Engineer: The target is the bacterial flagellar biosynthesis protein FlgM: MGGEYHPPHLVLFRGAVESACGLASSAVGPFYCAADRRVYLDRSFFEALAQRFGAPGEFARAYVIAHEIGHHVQNQMGITAKMAQQRGGAGEARSNALSVQLELQADCFAGIWGHFARQRKLLDPGDVESGLAAAAAIGDDRIQRQSRDHVSPESFTHGSSAQRVRWFRAGLDSGAVRQCTAH

The starting minibinder is: DFDFKKEEEKGQEKYKKPPGVTIERLDGEEGEDVERLKRLIRRLVAFFRIFYYAFKKYFEYLAQ

A model of the two together, with the target as the first chain:
Amino acid sequence: MGGEYHPPHLVLFRGAVESACGLASSAVGPFYCAADRRVYLDRSFFEALAQRFGAPGEFARAYVIAHEIGHHVQNQMGITAKMAQQRGGAGEARSNALSVQLELQADCFAGIWGHFARQRKLLDPGDVESGLAAAAAIGDDRIQRQSRDHVSPESFTHGSSAQRVRWFRAGLDSGAVRQCTAH
Amino acid sequence: DFDFKKEEEKGQEKYKKPPGVTIERLDGEEGEDVERLKRLIRRLVAFFRIFYYAFKKYFEYLAQ
Repeated sequence: MGGEYHPPHLVLFRGAVESACGLASSAVGPFYCAADRRVYLDRSFFEALAQRFGAPGEFARAYVIAHEIGHHVQNQMGITAKMAQQRGGAGEARSNALSVQLELQADCFAGIWGHFARQRKLLDPGDVESGLAAAAAIGDDRIQRQSRDHVSPESFTHGSSAQRVRWFRAGLDSGAVRQCTAH
Repeated sequence: DFDFKKEEEKGQEKYKKPPGVTIERLDGEEGEDVERLKRLIRRLVAFFRIFYYAFKKYFEYLAQ
């Protein structure tokens, strides 16, 4: 399970980009495409974070990139493929629950990065919650502005904001990979 | 207080120029913000390489 690590390619873009996962616009925001092993980073997304949210926005920038690289770790470990196999045989509710588990694990991985990057000591109380909220607000706003391009609201199945904060903090407070595995 | 410069110095001493990192730019823009973003990306990529092997070792421990 899992082999030699191959680091991801990262692609900085504006407007739209073609990936092995399809055409994506700035409304999609940052994302990881497992098919081509690339993290796609929309420049305007990160500019909006910095412009609108100050220090929580600076934290959110690192968090968002860490989350997407976390998906690359999941891909290299074979977790992504195993989840896809389990989702293929499941109903919609179970499929969404499995997708949410994958997202929350990536948040926990980003939390472990925060632990070793001393984020616990550098953030005020509430900055984690504010930073995650800032990233979500930017993403939601762009999806609404791109609605004429038929961006589907169903792309919101990523866990509640409380769940995302809980999993990020589990990694942040512990620094331990065991806190990021399924219970 | 978080000091991005301090974290960069630690990374340069321990994870200097991590191999295999490719950052492709489709927009062609230059400036301080792009360079700060690229430095952040390199640090994150270096961290997650180490994290991957720690995670793999833990998974292998569970399989015993």

How does it sit?

Analyst: All structures and binding effects here are computed, not measured. The binder's second helix lays hydrophobic side chains against the target's helices, around Ile65, Phe109 and Trp113. A short binder strand pairs with the backbone of target Leu10 and Leu12, and an acidic loop meets target Arg14 and Arg43.

Engineer: What about arginine in place of Glu29 and asparagine in place of Ile41 in the binder?

Analyst: Glu29 forms salt bridges with target Arg14 and Arg43; Ile41 rests against target Leu10, Leu41 and Ile65. Predicted affinity falls sharply, so the start remains the current lead. The pose shifts, Arg29 only grazes Arg43, and Asn41 has no lasting contact. Lost charge pairing and lost hydrophobic packing may both contribute.

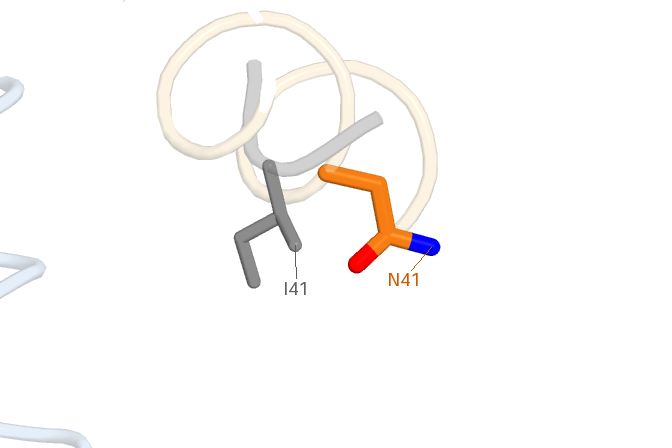
Asparagine (orange) in place of Ile41 (gray), with the old binder overlaid on the new pose; target residues, blue elsewhere, are too distant to draw. These views use one predicted model apiece and draw its polar contacts as dashes; only those that persist from model to model count as bonds in the text.

Engineer: And tryptophan in place of Phe48, with threonine in place of Tyr58?

Analyst: Phe48 sits among target Ala66, Ile69, Val73, Phe109 and Trp113; Tyr58 covers target Val177, Arg178 and Thr181. This candidate is predicted to weaken binding greatly. Trp48 gains target Gly70 but loses Trp113, while Thr58 keeps only Val177. The larger ring may fit poorly, and threonine probably covers too little.

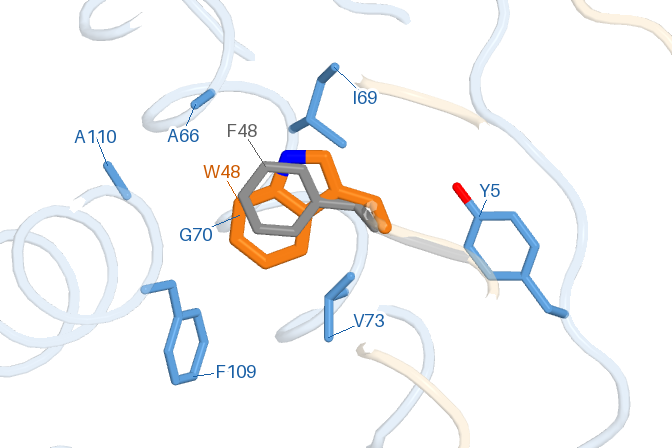
Tryptophan in place of Phe48, with target Ala66, Ile69, Gly70, Val73 and Phe109.

Engineer: Tyrosine in place of Phe55 and phenylalanine in place of Lys56?

Analyst: Phe55 contacts target Met77, Ile79, Phe109, Val177 and Thr181; Lys56 touches target Gly2 and Gly3. The pair is predicted to be tolerated, without displacing the current lead. Tyr55 keeps those partners, plausibly because the ring is preserved, and Phe56 retains Gly2.

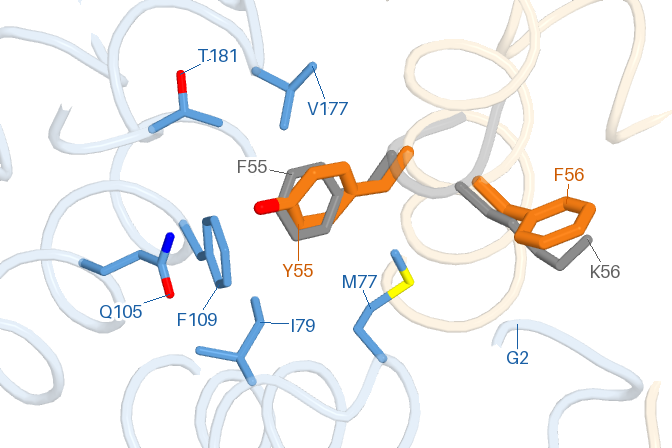
Tyrosine in place of Phe55 and phenylalanine in place of Lys56, with target Gly2, Met77 and Phe109.

Engineer: How about asparagine in place of Ile23 and leucine in place of Phe59?

Analyst: Ile23 touches target Leu12, and Phe59 meets target Met1 and Met77. Predicted affinity rises, making this the current lead. Leu59 keeps both partners, while Asn23 has no stable contact. The binder shifts, losing backbone bonds to target Leu10 but bringing its Glu30 to target Arg14 and its Leu37 to target Phe46. Neither mutation can be credited alone.

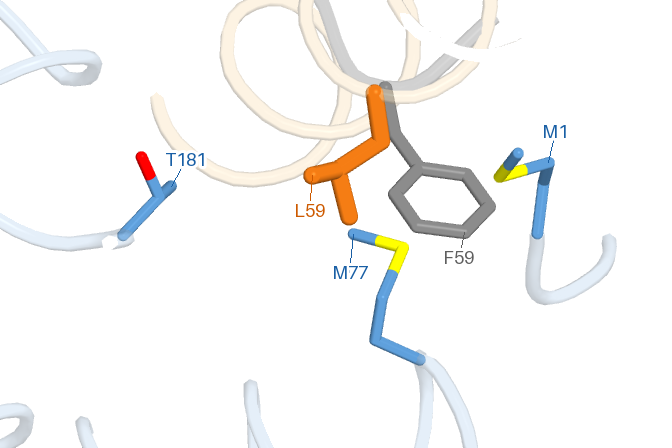
Leucine in place of Phe59, with target Met1, Met77 and Thr181.

Engineer: Lysine in place of Gly20, plus valine in place of Arg25?

Analyst: Neither original residue holds a target contact. Predicted affinity is about the same, and the current lead stays. Val25 brushes target Leu12 in a shifted pose, and Lys20 remains free, so the pair seems to add little.

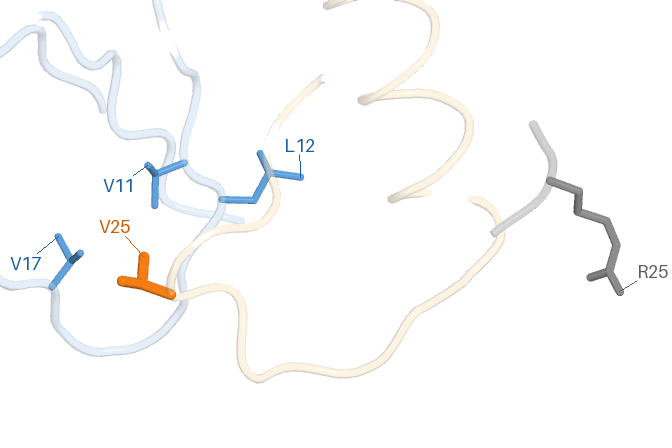
Valine in place of Arg25, old binder overlaid, with target Val11, Leu12 and Val17.

Engineer: What if valine in place of Arg25 comes with phenylalanine in place of Glu8?

Analyst: Glu8, like Arg25, has no regular target partner. This combination is predicted to strengthen binding, and both mutations carry forward. Phe8 meets target Phe116, Val25 settles against target Leu12, and a pose shift brings binder Phe4 onto target Ala176 and Val177. Since Val25 brings no gain alongside Lys20, Phe8 is the likelier contributor, perhaps by helping the first helix engage.

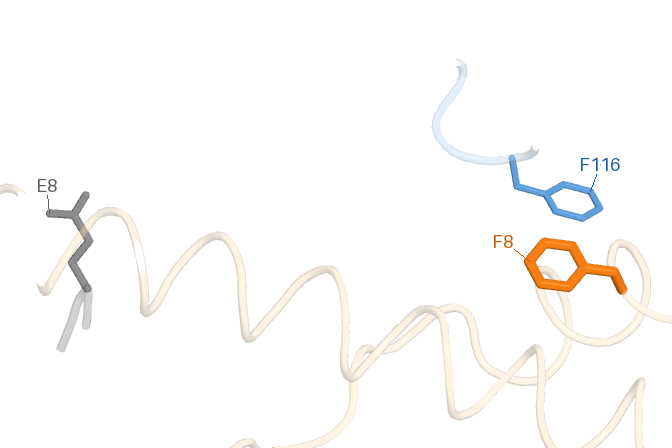
Phenylalanine in place of Glu8, old binder overlaid, with target Phe116.

Engineer: Methionine in place of Phe4 and leucine in place of Asp33?

Analyst: Phe4 lies on target Ala176 and Val177; Asp33 pairs with target Arg61, though near target Glu47's like charge. Predicted affinity is far lower. Met4 keeps its partners and Leu33 touches target Phe46 and Glu47, but the Arg61 salt bridge disappears, as does binder Glu29's with target Arg14. Those losses may matter, though methionine could share the blame.

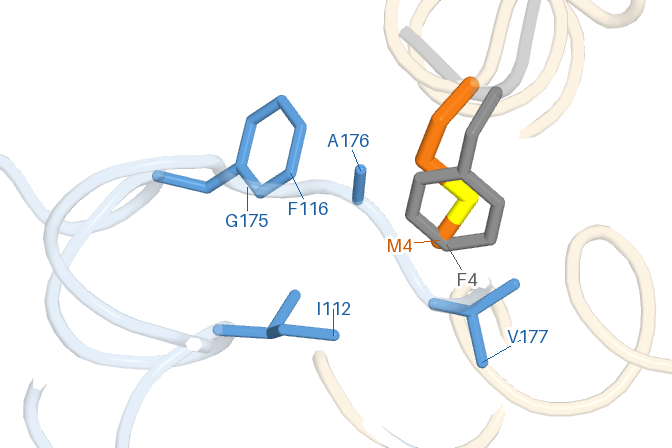
Methionine in place of Phe4, with target Ile112, Phe116, Ala176 and Val177.

Engineer: And arginine in place of Glu24, with lysine in place of Leu37?

Analyst: Glu24 makes backbone hydrogen bonds with target Leu10 and Leu12; Leu37 contacts target Leu12, Phe46 and Arg61. The mutations are predicted to diminish binding. Arg24 keeps the backbone bonds but approaches target Arg38, while Lys37 retains Phe46 and lies near target Arg43. Repulsion between positive charges is a plausible cause.

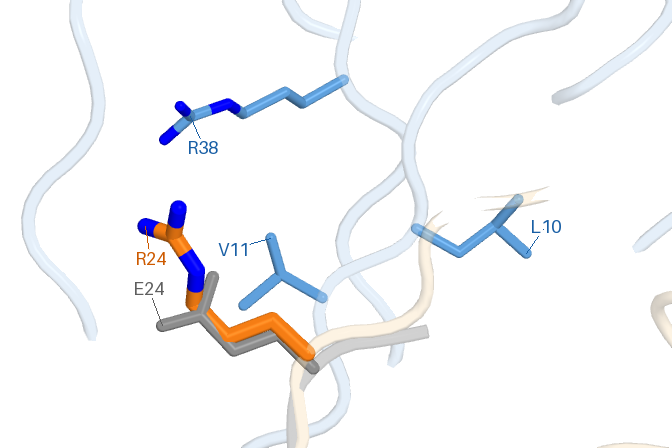
Arginine in place of Glu24, with target Leu10, Val11 and Arg38.

Engineer: Leucine in place of Phe8 and isoleucine in place of Leu44?

Analyst: Phe8 touches target Phe116; Leu44 lies against target Ile65, Ala66 and Trp113. Predicted affinity falls. Both replacements keep those partners, and Ile44 adds target Ala62 and Ile69, so local contacts don't explain it. Elsewhere the strand pairing loses backbone bonds, which may contribute.

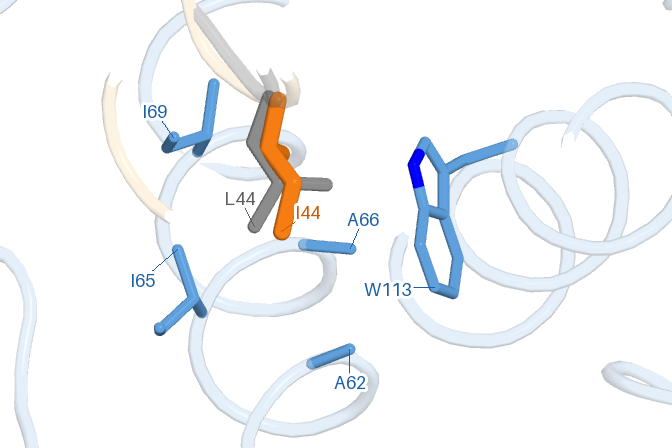
Isoleucine in place of Leu44, with target Ala62, Ile65, Ala66, Ile69 and Trp113.

Engineer: What about isoleucine in place of Asn23 and serine in place of Tyr52?

Analyst: Asn23 only skims target Leu10 and Leu12. Tyr52 contacts target Tyr5 and Met77 and hydrogen-bonds to the target backbone at Gly3 and Gln76. This candidate is predicted to boost binding and becomes the current lead. Ile23 regains Leu12, Ser52 keeps only Tyr5, and binder Lys56 now bonds to the backbone of target Gly2 and Gly3. Restored hydrophobic packing may help, but the two effects aren't separated.

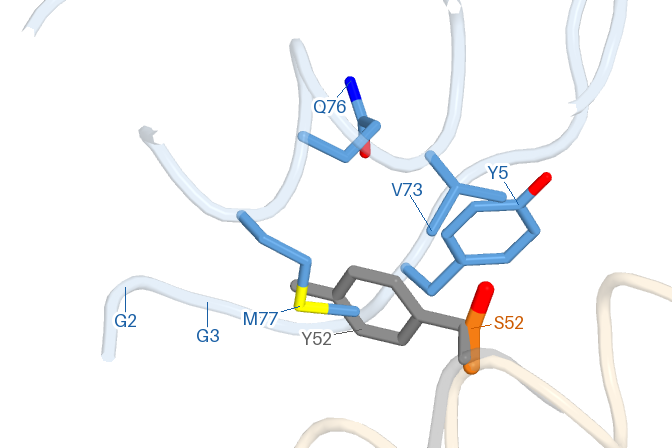
Serine in place of Tyr52, with target Gly3, Tyr5, Gln76 and Met77.

Engineer: Methionine in place of Phe4, now with valine in place of Phe48?

Analyst: Phe4 still touches target Ala176 and Val177, and Phe48 fills the target pocket that includes Ile69, Phe109 and Trp113. The pair is predicted to be damaging. Met4 holds its contacts, but Val48 reaches only target Tyr5 and Ile69. Valine probably underfills the pocket, although a cost from Met4 remains possible.

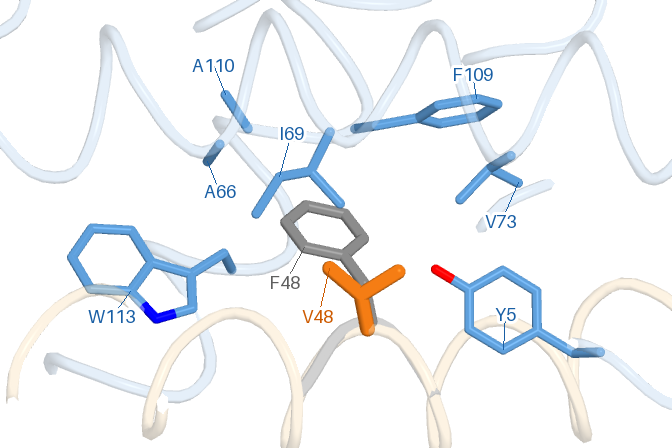
Valine in place of Phe48, with target Tyr5, Ile69, Phe109 and Trp113.

Engineer: How does methionine in place of Ile41 fare with proline in place of Phe55?

Analyst: Ile41 meets target Leu10, Leu41 and Ile65; Phe55 spans a target patch including Val73, Met77 and Phe109. Predicted affinity falls steeply. Met41 keeps its partners and adds target Leu12, whereas Pro55 loses the whole patch. Proline is the likelier culprit, since it removes the aromatic ring and tends to disrupt helices.

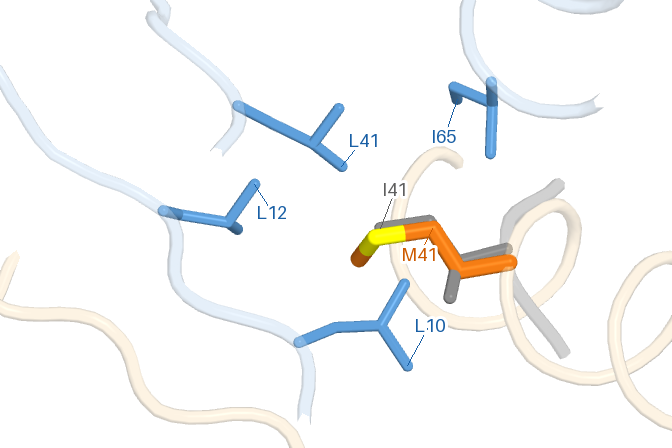
Methionine in place of Ile41, with target Leu10, Leu12, Leu41 and Ile65.

Engineer: Isoleucine in place of Thr22 and tyrosine in place of Ser52?

Analyst: Thr22 touches target His9 and shares a backbone bond with target Leu10; Ser52 touches target Tyr5. Predicted affinity is essentially unchanged, so neither is kept. Ile22 preserves threonine's contacts. Tyr52 recovers its bonds to target Gly3 and Gln76, while binder Lys56 loses its bond to Gly3, so gains and losses may cancel.

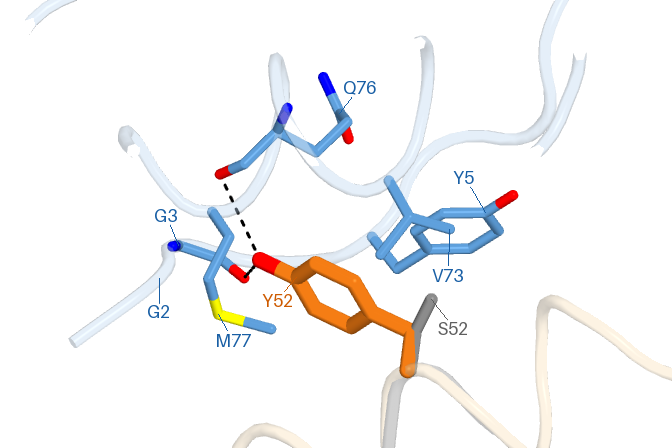
Tyrosine in place of Ser52, with target Gly3, Tyr5, Gln76 and Met77.

Engineer: And valine in place of Leu40, with leucine in place of Glu60?

Analyst: Leu40 contacts target Arg61, Ala62 and Ile65; Glu60 hardly reaches target Met1. This candidate is predicted to be tolerated, and the current lead stands. Val40 keeps only Ala62, but Leu60 leans on Met1 and binder Leu37 picks up Arg61, possibly compensating.

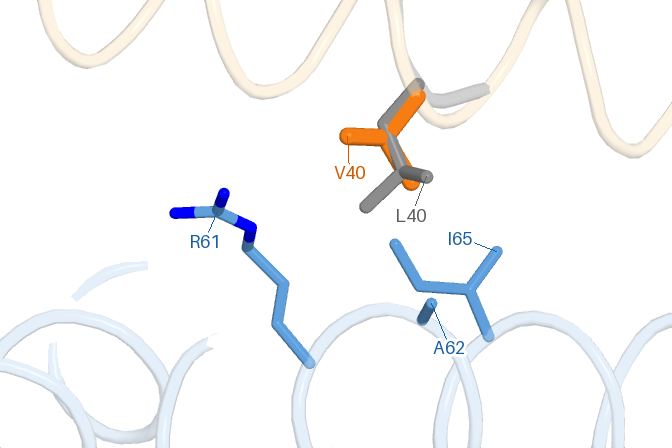
Valine in place of Leu40, with target Arg61, Ala62 and Ile65.

Engineer: Glutamine in place of Phe4 and tyrosine in place of Phe47?

Analyst: Phe4 rests on target Ala176 and Val177, and Phe47 on target Ile112, Trp113 and Phe116. Predicted affinity holds level, and neither carries forward. Gln4 keeps its partners and hydrogen-bonds to the backbone of target Gly175 and Val177. That may offset lost packing, as Tyr47 retains only Trp113 and binder Phe8 leaves Phe116.

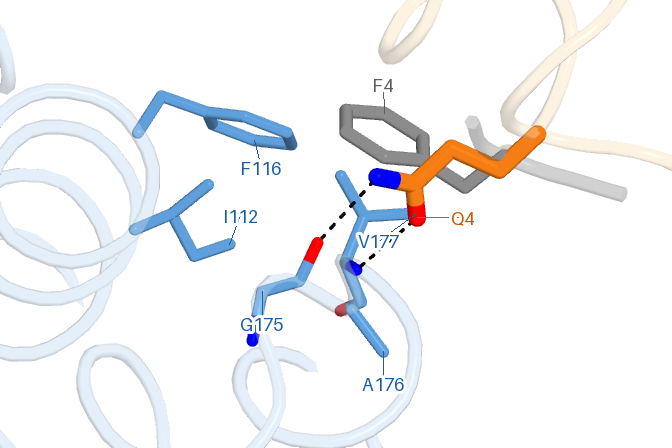
Glutamine in place of Phe4, with target Gly175, Ala176 and Val177.

Engineer: Which candidate ranks highest overall?

Analyst: The one with phenylalanine in place of Glu8, valine in place of Arg25, serine in place of Tyr52 and leucine in place of Phe59. Its predicted affinity is far higher than the start's, and its interface is modelled with confidence: DFDFKKEFEKGQEKYKKPPGVTIEVLDGEEGEDVERLKRLIRRLVAFFRIFSYAFKKYLEYLAQ

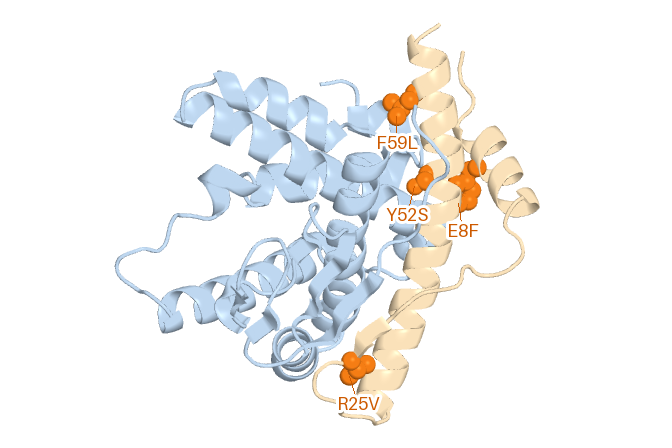
The final complex, target pale blue and binder pale orange, with side chains that differ from the start as orange spheres.

Engineer: What does this target want from a binder?

Analyst: The predictions favor a hydrophobic helix face: aliphatic residues at binder positions 37, 40, 41 and 44, then aromatic rings at 47, 48, 51, 55 and 58. Phenylalanine appears best sized for 48, while 55 also accepts tyrosine. They also favor strand pairing with target Leu10 and Leu12, supported by binder Ile23 and Val25, and acidic residues at 27, 29 and 33 facing target arginines. Binder positions 4 and 8 extend the interface, while 52 accepts serine or tyrosine.

Because the mutations come in pairs, individual effects remain inferences. Still, the predictions argue against positive charges near the target's arginines, a polar residue at 41, resizing 48, proline at 55 and shrinking 58.